Biochemist: The target is the head-tail joining protein: MRMKPVHFFALEVVDRDELNNPIYEPVPIGSYKGILTQWSLEEIAVMDREVLETHQKLLTDAPRSVLERAERVEIEGVSYAITDLKKDFRRWRLCHVKADEP

The starting nanobody, numbered sequentially along its chain, is: ELQLVESGGGLVQAGGSLTVSCAASGDTIRNSLVGWSRQAPGKERELVAEIFSTGKTRYADTVKGRFTISRDNAKNTLYLQMNSLKPEDTAMYYCAAINVRRGRLQNHWGQGTQVTVSG

Predicted starting complex, target first:
């Protein structure tokens, strides 16, 4: 398996519209290494089928402080929402990600 | 398209509690950034509380420890539980949700619900 560049983004209020509503936009907060990995047989057995079909696992060396702020990640030009942040595995962190709808 | 409707506002005595709700329709708020803002008369709108896509929460310092944001994905509804209310919490409360469609980030806001704290 080869780790690839992964680019993390927060969503921040950067402007307000004429009704004073906040406007959020993606803001880069760091780039690290990561790889999309397969679900384990244990996960397949217990997970919601919709989640299995629409989400992937990302293993990354990004610091937990970055992942706690991150809302999106870009990997090889594809943008994903970060939908869950799991416990650390030694020096690696695991998240669930979902690609945007086409 | 995603639509947001706030409800549950009203008049409450200082020290009291109130829960406001934001019902979402037309799309899901599951795994979206969602939150509450408020605007008091003559003041700028300020962020009150947020739930990030991962489920992590963030609160404004002025409400930390007193307010609790939550999301019920099954009901597609966002809540703000407000305890130990103060007159300075009087404001119009707005919900917001951020989703992504066709690679574009979309901001959504409700019309607001009034909370008035007397005393």
């Amino acid at each position: 398996m080869r780790m690839k560049p992964v680019h993390f983004f927060a969503l921040e209020v950067v402007d307000r519209d004429e009704l004073n509503n906040p406007i959020y936009e993606p803001v880069p907060i760091g780039s690290y290494k990561g790889i999309l990995t397969q679900w384990s047989l244990e996960e397949i057995a217990v997970m919601d089928r919709e989640v299995l079909e629409t989400h992937q696992k990302l293993l990354t060396d990004a610091p937990r402080s970055v992942l706690e702020r991150a809302e999106r990640v870009e990997i090889e030009g594809v943008s994903y929402a970060i939908t869950d942040l799991k416990k650390d595995f030694r020096r690696w962190r695991l998240c669930h990600v979902k690609a945007d709808e086409p | 398209e995603l639509q947001l409707v706030e409800s549950g506002g009203g008049l409450v005595q200082a020290g009291g509690s109130l829960t406001v709700s934001c019902a979402a329709s037309g799309d899901t708020i599951r795994n979206s950034l969602v939150g509450w803002s408020r605007q008091a008369p003559g003041k700028e709108r300020e962020l009150v509380a947020e739930i990030f896509s991962t489920g992590k929460t963030r609160y404004a310092d002025t409400v930390k420890g007193r307010f609790t944001i939550s999301r019920d994905n099954a009901k597609n509804t966002l809540y703000l539980q407000m305890n130990s209310l103060k007159p300075e919490d009087t404001a119009m409360y707005y919900c917001a949700a951020i989703n992504v469609r066709r690679g574009r980030l979309q901001n959504h806001w409700g019309q607001g619900t009034q909370v008035t704290v007397s005393g």

Structural biologist: Every structure and outcome here is a model's prediction, not an experimental measurement.

Biochemist: Does the candidate with threonine in place of the binder's Ser53, in CDR2, hold the target more tightly?

Structural biologist: Seemingly not; its predicted grip stays similar. Ser53 hydrogen-bonds to the target's Glu71 through both backbone and side chain, and to the backbone of target Ile82. Threonine keeps the hydroxyl and all these bonds. The starting design remains our baseline.

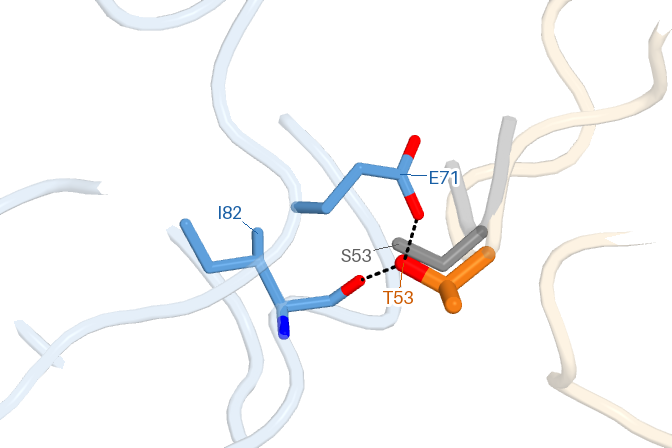
Threonine (orange) in place of Ser53 (gray), with target Glu71 and Ile82 (blue). Here and below, any dashes link polar atoms that lie close in one sampled model; the discussion ignores those that don't recur across predictions.

Biochemist: Explain what isoleucine in place of Glu50 in CDR2, with asparagine in place of Val100 in CDR3, does to binding.

Structural biologist: The pair severely impairs predicted binding, leaving no reliable pose. In the baseline, Glu50 hydrogen-bonds to target Tyr24, and Val100 rests against target Arg72 and Asp100. Isoleucine cannot make that bond and asparagine is more polar than valine, so either could be responsible.

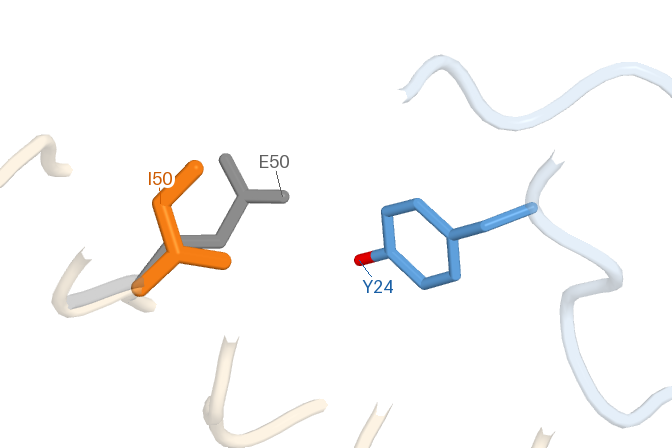
Isoleucine in place of Glu50, overlaid on the baseline pose, with target Tyr24.

Biochemist: Does arginine in place of the binder's Glu50 compromise binding relative to the baseline?

Structural biologist: Yes, it is predicted to compromise it badly, and no convincing complex forms. Arginine reverses the charge and lengthens the side chain that bonded to target Tyr24, so it may fit poorly there.

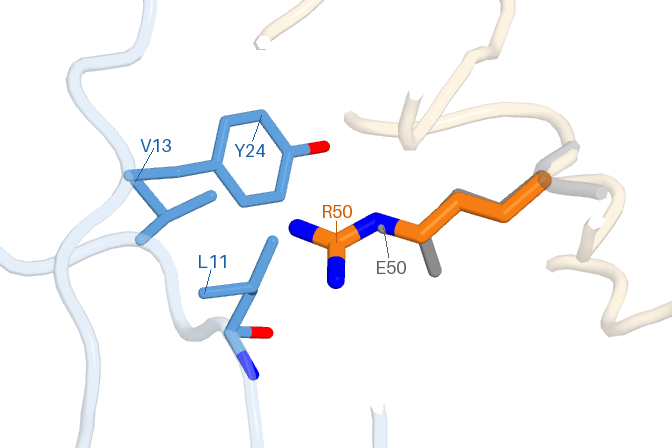
Arginine in place of Glu50, overlaid on the baseline pose, with target Leu11, Val13 and Tyr24.

Biochemist: With aspartate in place of Ser53 and asparagine in place of Thr54, does the binder hold on more tightly?

Structural biologist: Seemingly not; its modelled grip loosens sharply and its placement becomes uncertain. Aspartate would put a negative charge beside target Glu71, serine's bonding partner, while asparagine would alter Thr54's packing against target Ile82. Repulsion is plausible, but the effects aren't separable here.

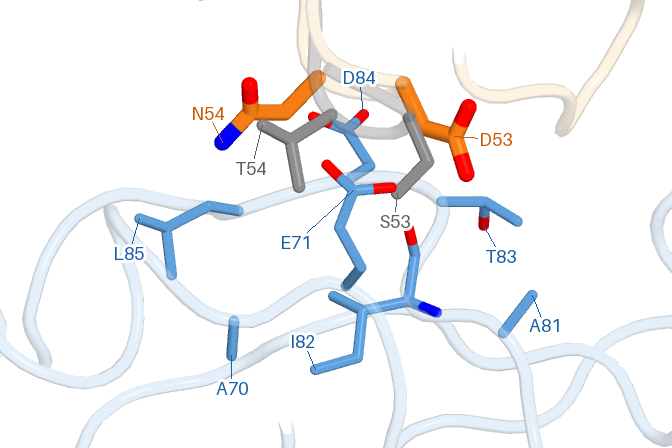
Aspartate and asparagine in place of Ser53 and Thr54, overlaid on the baseline pose, with target residues including Glu71 and Ile82.

Biochemist: What does tryptophan in place of the binder's Ser53 do?

Structural biologist: It greatly impairs computed binding, with no dependable pose. A bulky indole probably cannot fit where the small hydroxyl reaches target Glu71 and the Ile82 backbone.

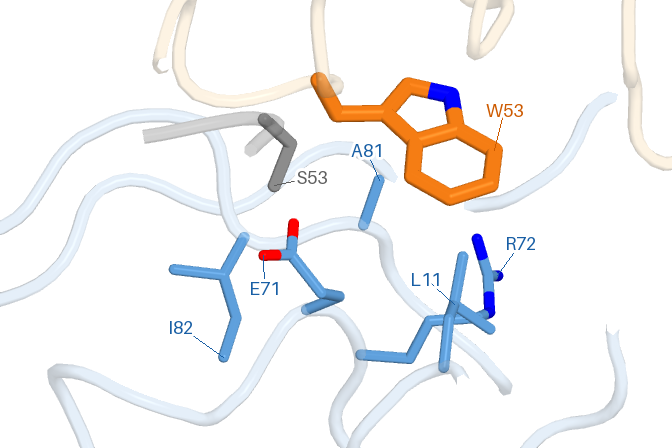
Tryptophan in place of Ser53, with target Leu11, Glu71, Arg72, Ala81 and Ile82.

Biochemist: Is binding compromised when the binder has histidine in place of Thr54 and tryptophan in place of Val100?

Structural biologist: No, it's a predicted improvement. Where threonine simply leaned on target Ile82, histidine hydrogen-bonds to the target backbone at Leu67, Glu68 and Ala70. It also nestles against target Glu68 and the stretch from Ile82 to Leu85, forming a backbone-to-backbone bond with Ile82. Its ring can both donate and accept hydrogen bonds, which may suit this exposed backbone.

Trp100 keeps valine's contacts with target Arg72 and Asp100 and adds Pro26, a natural partner for an aromatic ring. The binder's Phe52 also reaches target Arg69. Neither swap can take sole credit, and both enter the baseline.

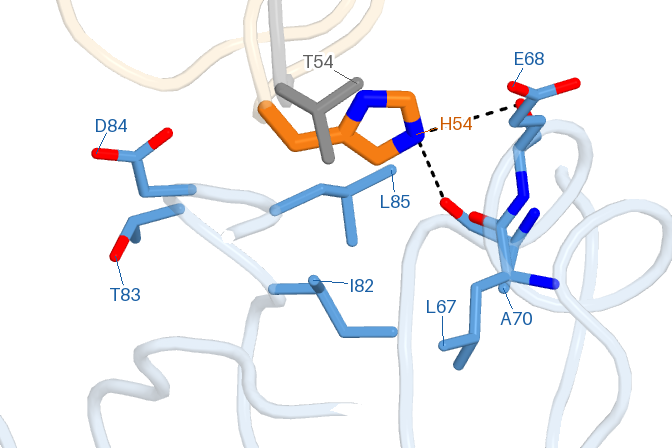
Histidine in place of Thr54, with target Leu67, Glu68, Ala70 and Ile82 through Leu85.

Biochemist: Does leucine in place of Arg58, in CDR2, tighten the hold?

Structural biologist: Seemingly not; the expected grip is about the same. Arginine only grazes target Glu12, and leucine finds no lasting contact, so little appears to be at stake. The baseline keeps Arg58.

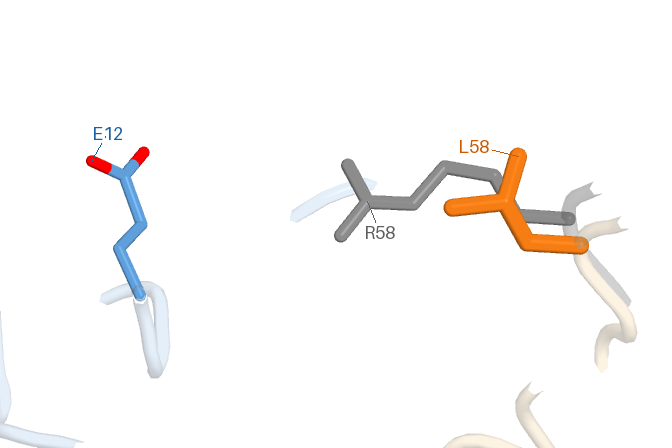
Leucine in place of Arg58, with target Glu12.

Biochemist: Explain what asparagine in place of the binder's His54 does.

Structural biologist: It impairs predicted binding drastically, and the binder has no trustworthy pose. Asparagine can hydrogen-bond, but presumably lacks the reach and ring surface to bridge the target segments around Glu68 and Ile82. Trp100 is still present, so it cannot carry the interface through this change.

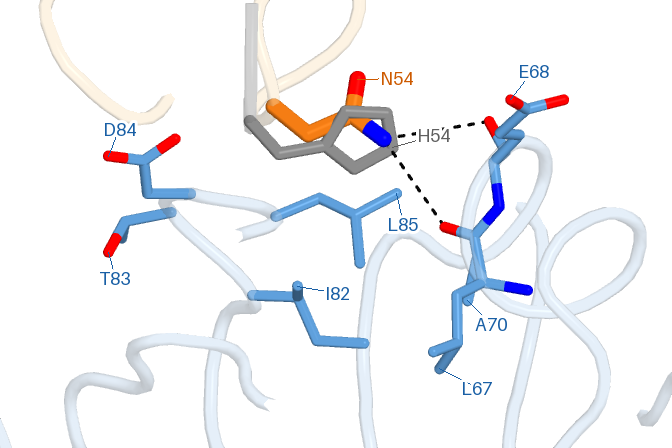
Asparagine in place of His54, with target Leu67, Glu68, Ala70 and Ile82 through Leu85.

Biochemist: Does serine in place of Asn31 in CDR1, with arginine in place of Lys56 in CDR2, compromise binding?

Structural biologist: Yes, the prediction is weaker than the baseline's. Asn31 sits against target Thr83, whereas the shorter serine only brushes that residue and nearby Ala81. Arginine preserves lysine's packing and salt bridge with target Glu68. That makes serine the likelier cause, though neither swap is seen alone.

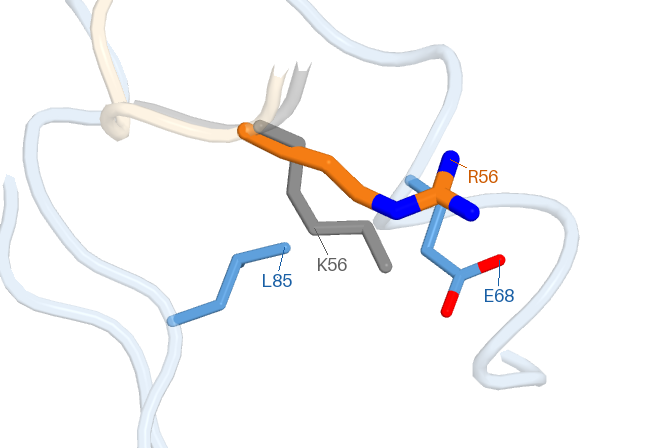
Arginine in place of Lys56, with target Glu68 and Leu85.

Biochemist: Does the candidate with tyrosine in place of Arg101, in CDR3, hold on more tightly?

Structural biologist: Seemingly not; its computed grip stays similar. Arg101 forms a salt bridge with the target's Glu101 in the starting design, but has no persistent partner in the current baseline. Tyrosine finds none either, and arginine stays.

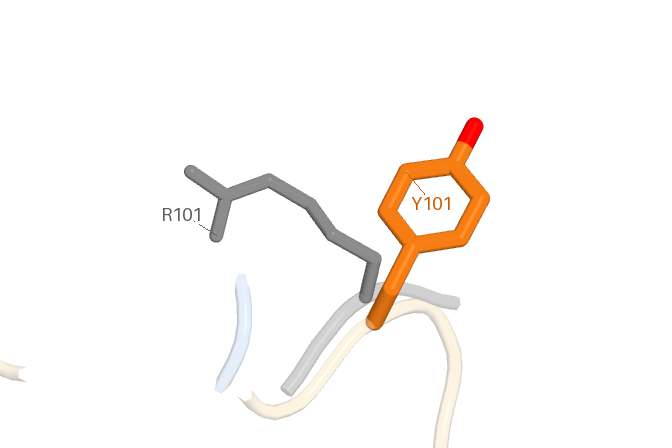
Tyrosine in place of Arg101, with no target residue near enough to draw.

Biochemist: What does threonine in place of Asn107, in CDR3, do to binding?

Structural biologist: It impairs modelled binding. Asparagine lies against target Ile23 and Tyr24 and hydrogen-bonds to the Tyr24 backbone. The shorter, branched threonine hardly reaches Tyr24. The binder's Leu33 also loses contact with that tyrosine, and framework Arg45 loses its bonds to the backbone of target Leu19 and Asn20, suggesting a wider loosening along this strand.

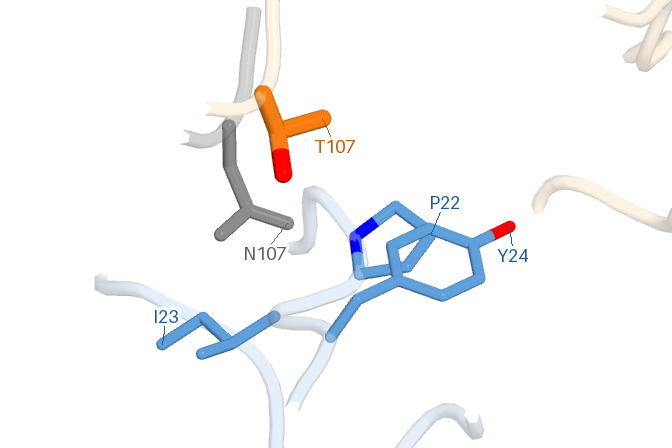
Threonine in place of Asn107, with target Pro22, Ile23 and Tyr24.

Biochemist: Does leucine in place of the binder's Glu50 compromise binding?

Structural biologist: Yes, severely in the prediction, which yields no settled pose. Leucine cannot reproduce glutamate's hydrogen bond to target Tyr24. Together with the isoleucine and arginine candidates, this suggests that glutamate's charge or shape matters here.

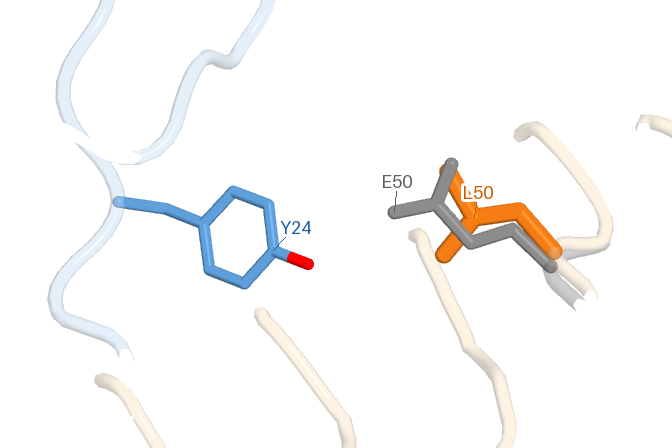
Leucine in place of Glu50, with target Tyr24.

Biochemist: Does isoleucine in place of Leu33, in CDR1, give a tighter hold?

Structural biologist: Seemingly not; the predicted grip loosens greatly, with no reliable docking. Leucine fits against target Leu11, Tyr24 and Glu71. Isoleucine is similarly hydrophobic but branches nearer the backbone, so shape may be the problem, although the contacts don't explain so large a loss.

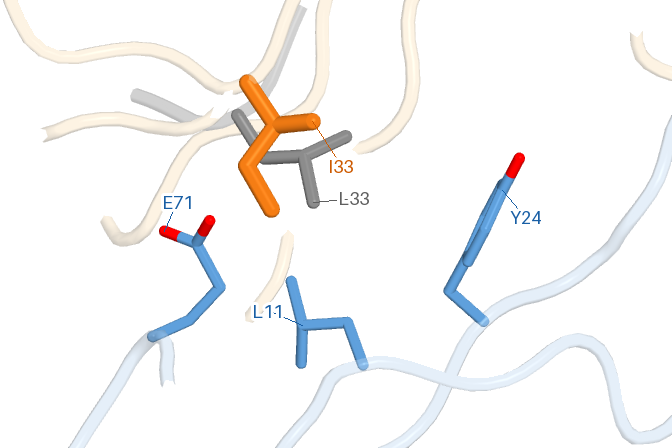
Isoleucine in place of Leu33, with target Leu11, Tyr24 and Glu71.

Biochemist: Explain what lysine in place of the binder's Ser53 does.

Structural biologist: It sharply impairs expected binding, and no clear pose emerges. Serine hydrogen-bonds to target Glu71, and a positive charge might look attractive there. But only threonine has matched serine, so the site probably needs a small hydroxyl-bearing side chain.

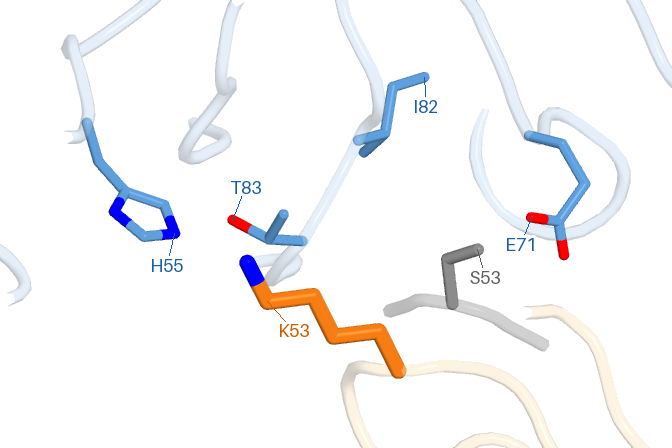
Lysine in place of Ser53, overlaid on the baseline pose, with target His55, Glu71, Ile82 and Thr83.

Biochemist: Does tryptophan in place of the binder's Leu33 compromise binding?

Structural biologist: No, it's a computed improvement, and it joins the baseline. Tryptophan meets the same target residues, Leu11, Tyr24 and Glu71, and its flat ring may cover them more fully. Framework Arg45 now leans on target Pro22 instead of Asn20 and loses its bond to the Leu19 backbone. The binder's Glu50 also loses its bond to target Tyr24, so that bond alone may not explain the earlier sensitivity at position 50.

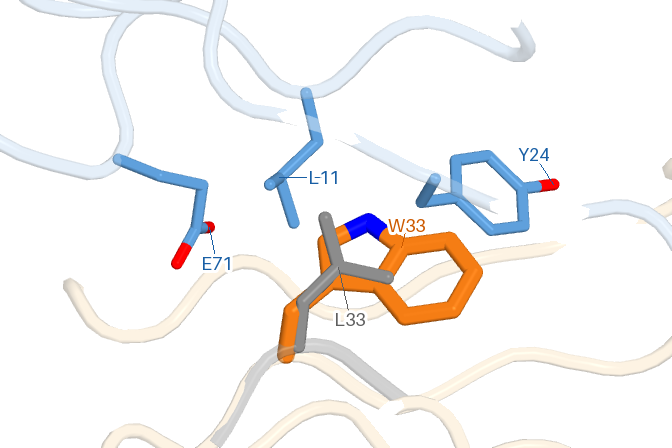
Tryptophan in place of Leu33, with target Leu11, Tyr24 and Glu71.

Biochemist: Does the candidate with alanine in place of Leu105, in CDR3, hold on more tightly?

Structural biologist: Seemingly yes; predicted binding improves, and the swap is kept. Leucine rests on target Pro26, while alanine only skims Tyr24, Glu25 and Pro26. Meanwhile, binder Trp100 gains contact with target Leu11, and the backbone of binder Gly103 hydrogen-bonds to target Asp100. Removing bulk may let the loop settle more closely.

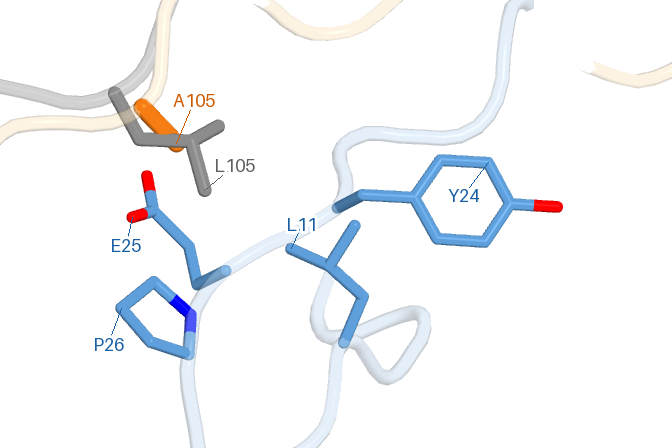
Alanine in place of Leu105, with target Leu11, Tyr24, Glu25 and Pro26.

Biochemist: Which design is best overall?

Structural biologist: The one with tryptophan in place of Leu33, histidine in place of Thr54, tryptophan in place of Val100 and alanine in place of Leu105. It is predicted to bind far better than the start, with a confidently modelled interface.

Its sequence is: ELQLVESGGGLVQAGGSLTVSCAASGDTIRNSWVGWSRQAPGKERELVAEIFSHGKTRYADTVKGRFTISRDNAKNTLYLQMNSLKPEDTAMYYCAAINWRRGRAQNHWGQGTQVTVSG

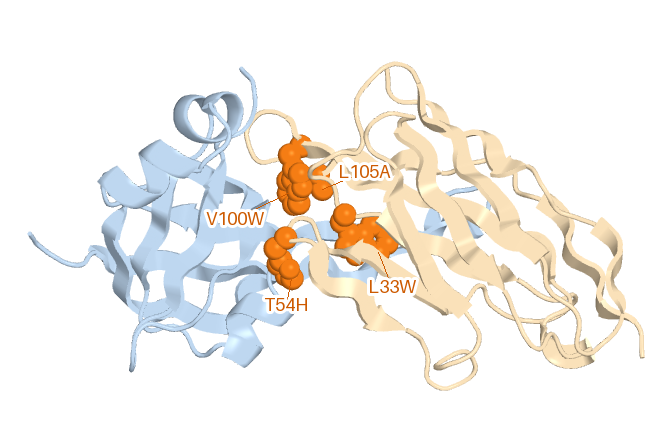
The final complex, with the target pale blue, the binder pale orange and side chains that differ from the start as orange spheres.

Biochemist: So what does this target want from a binder?

Structural biologist: The predictions favor broad aromatic side chains at binder positions 33 and 100, alongside hydrophobic Ile98, to cover the target surface around Leu11, Tyr24 and Pro26. In CDR2, they favor a small hydroxyl at 53 for target Glu71 and histidine at 54 for the target backbone. Binder Phe52 adds packing, and Lys56 pairs with target Glu68.

The binder's Asn107, Trp109 and Arg45 hold the target strand from Asn21 to Tyr24. The predictions also favor a small residue at binder position 105 and keeping Glu50 and probably Asn31, while 58 and 101 tolerate the swaps tried. They argue against bulk or charge at 53, asparagine at 54, isoleucine at 33, threonine at 107, and hydrophobic or positive replacements at 50.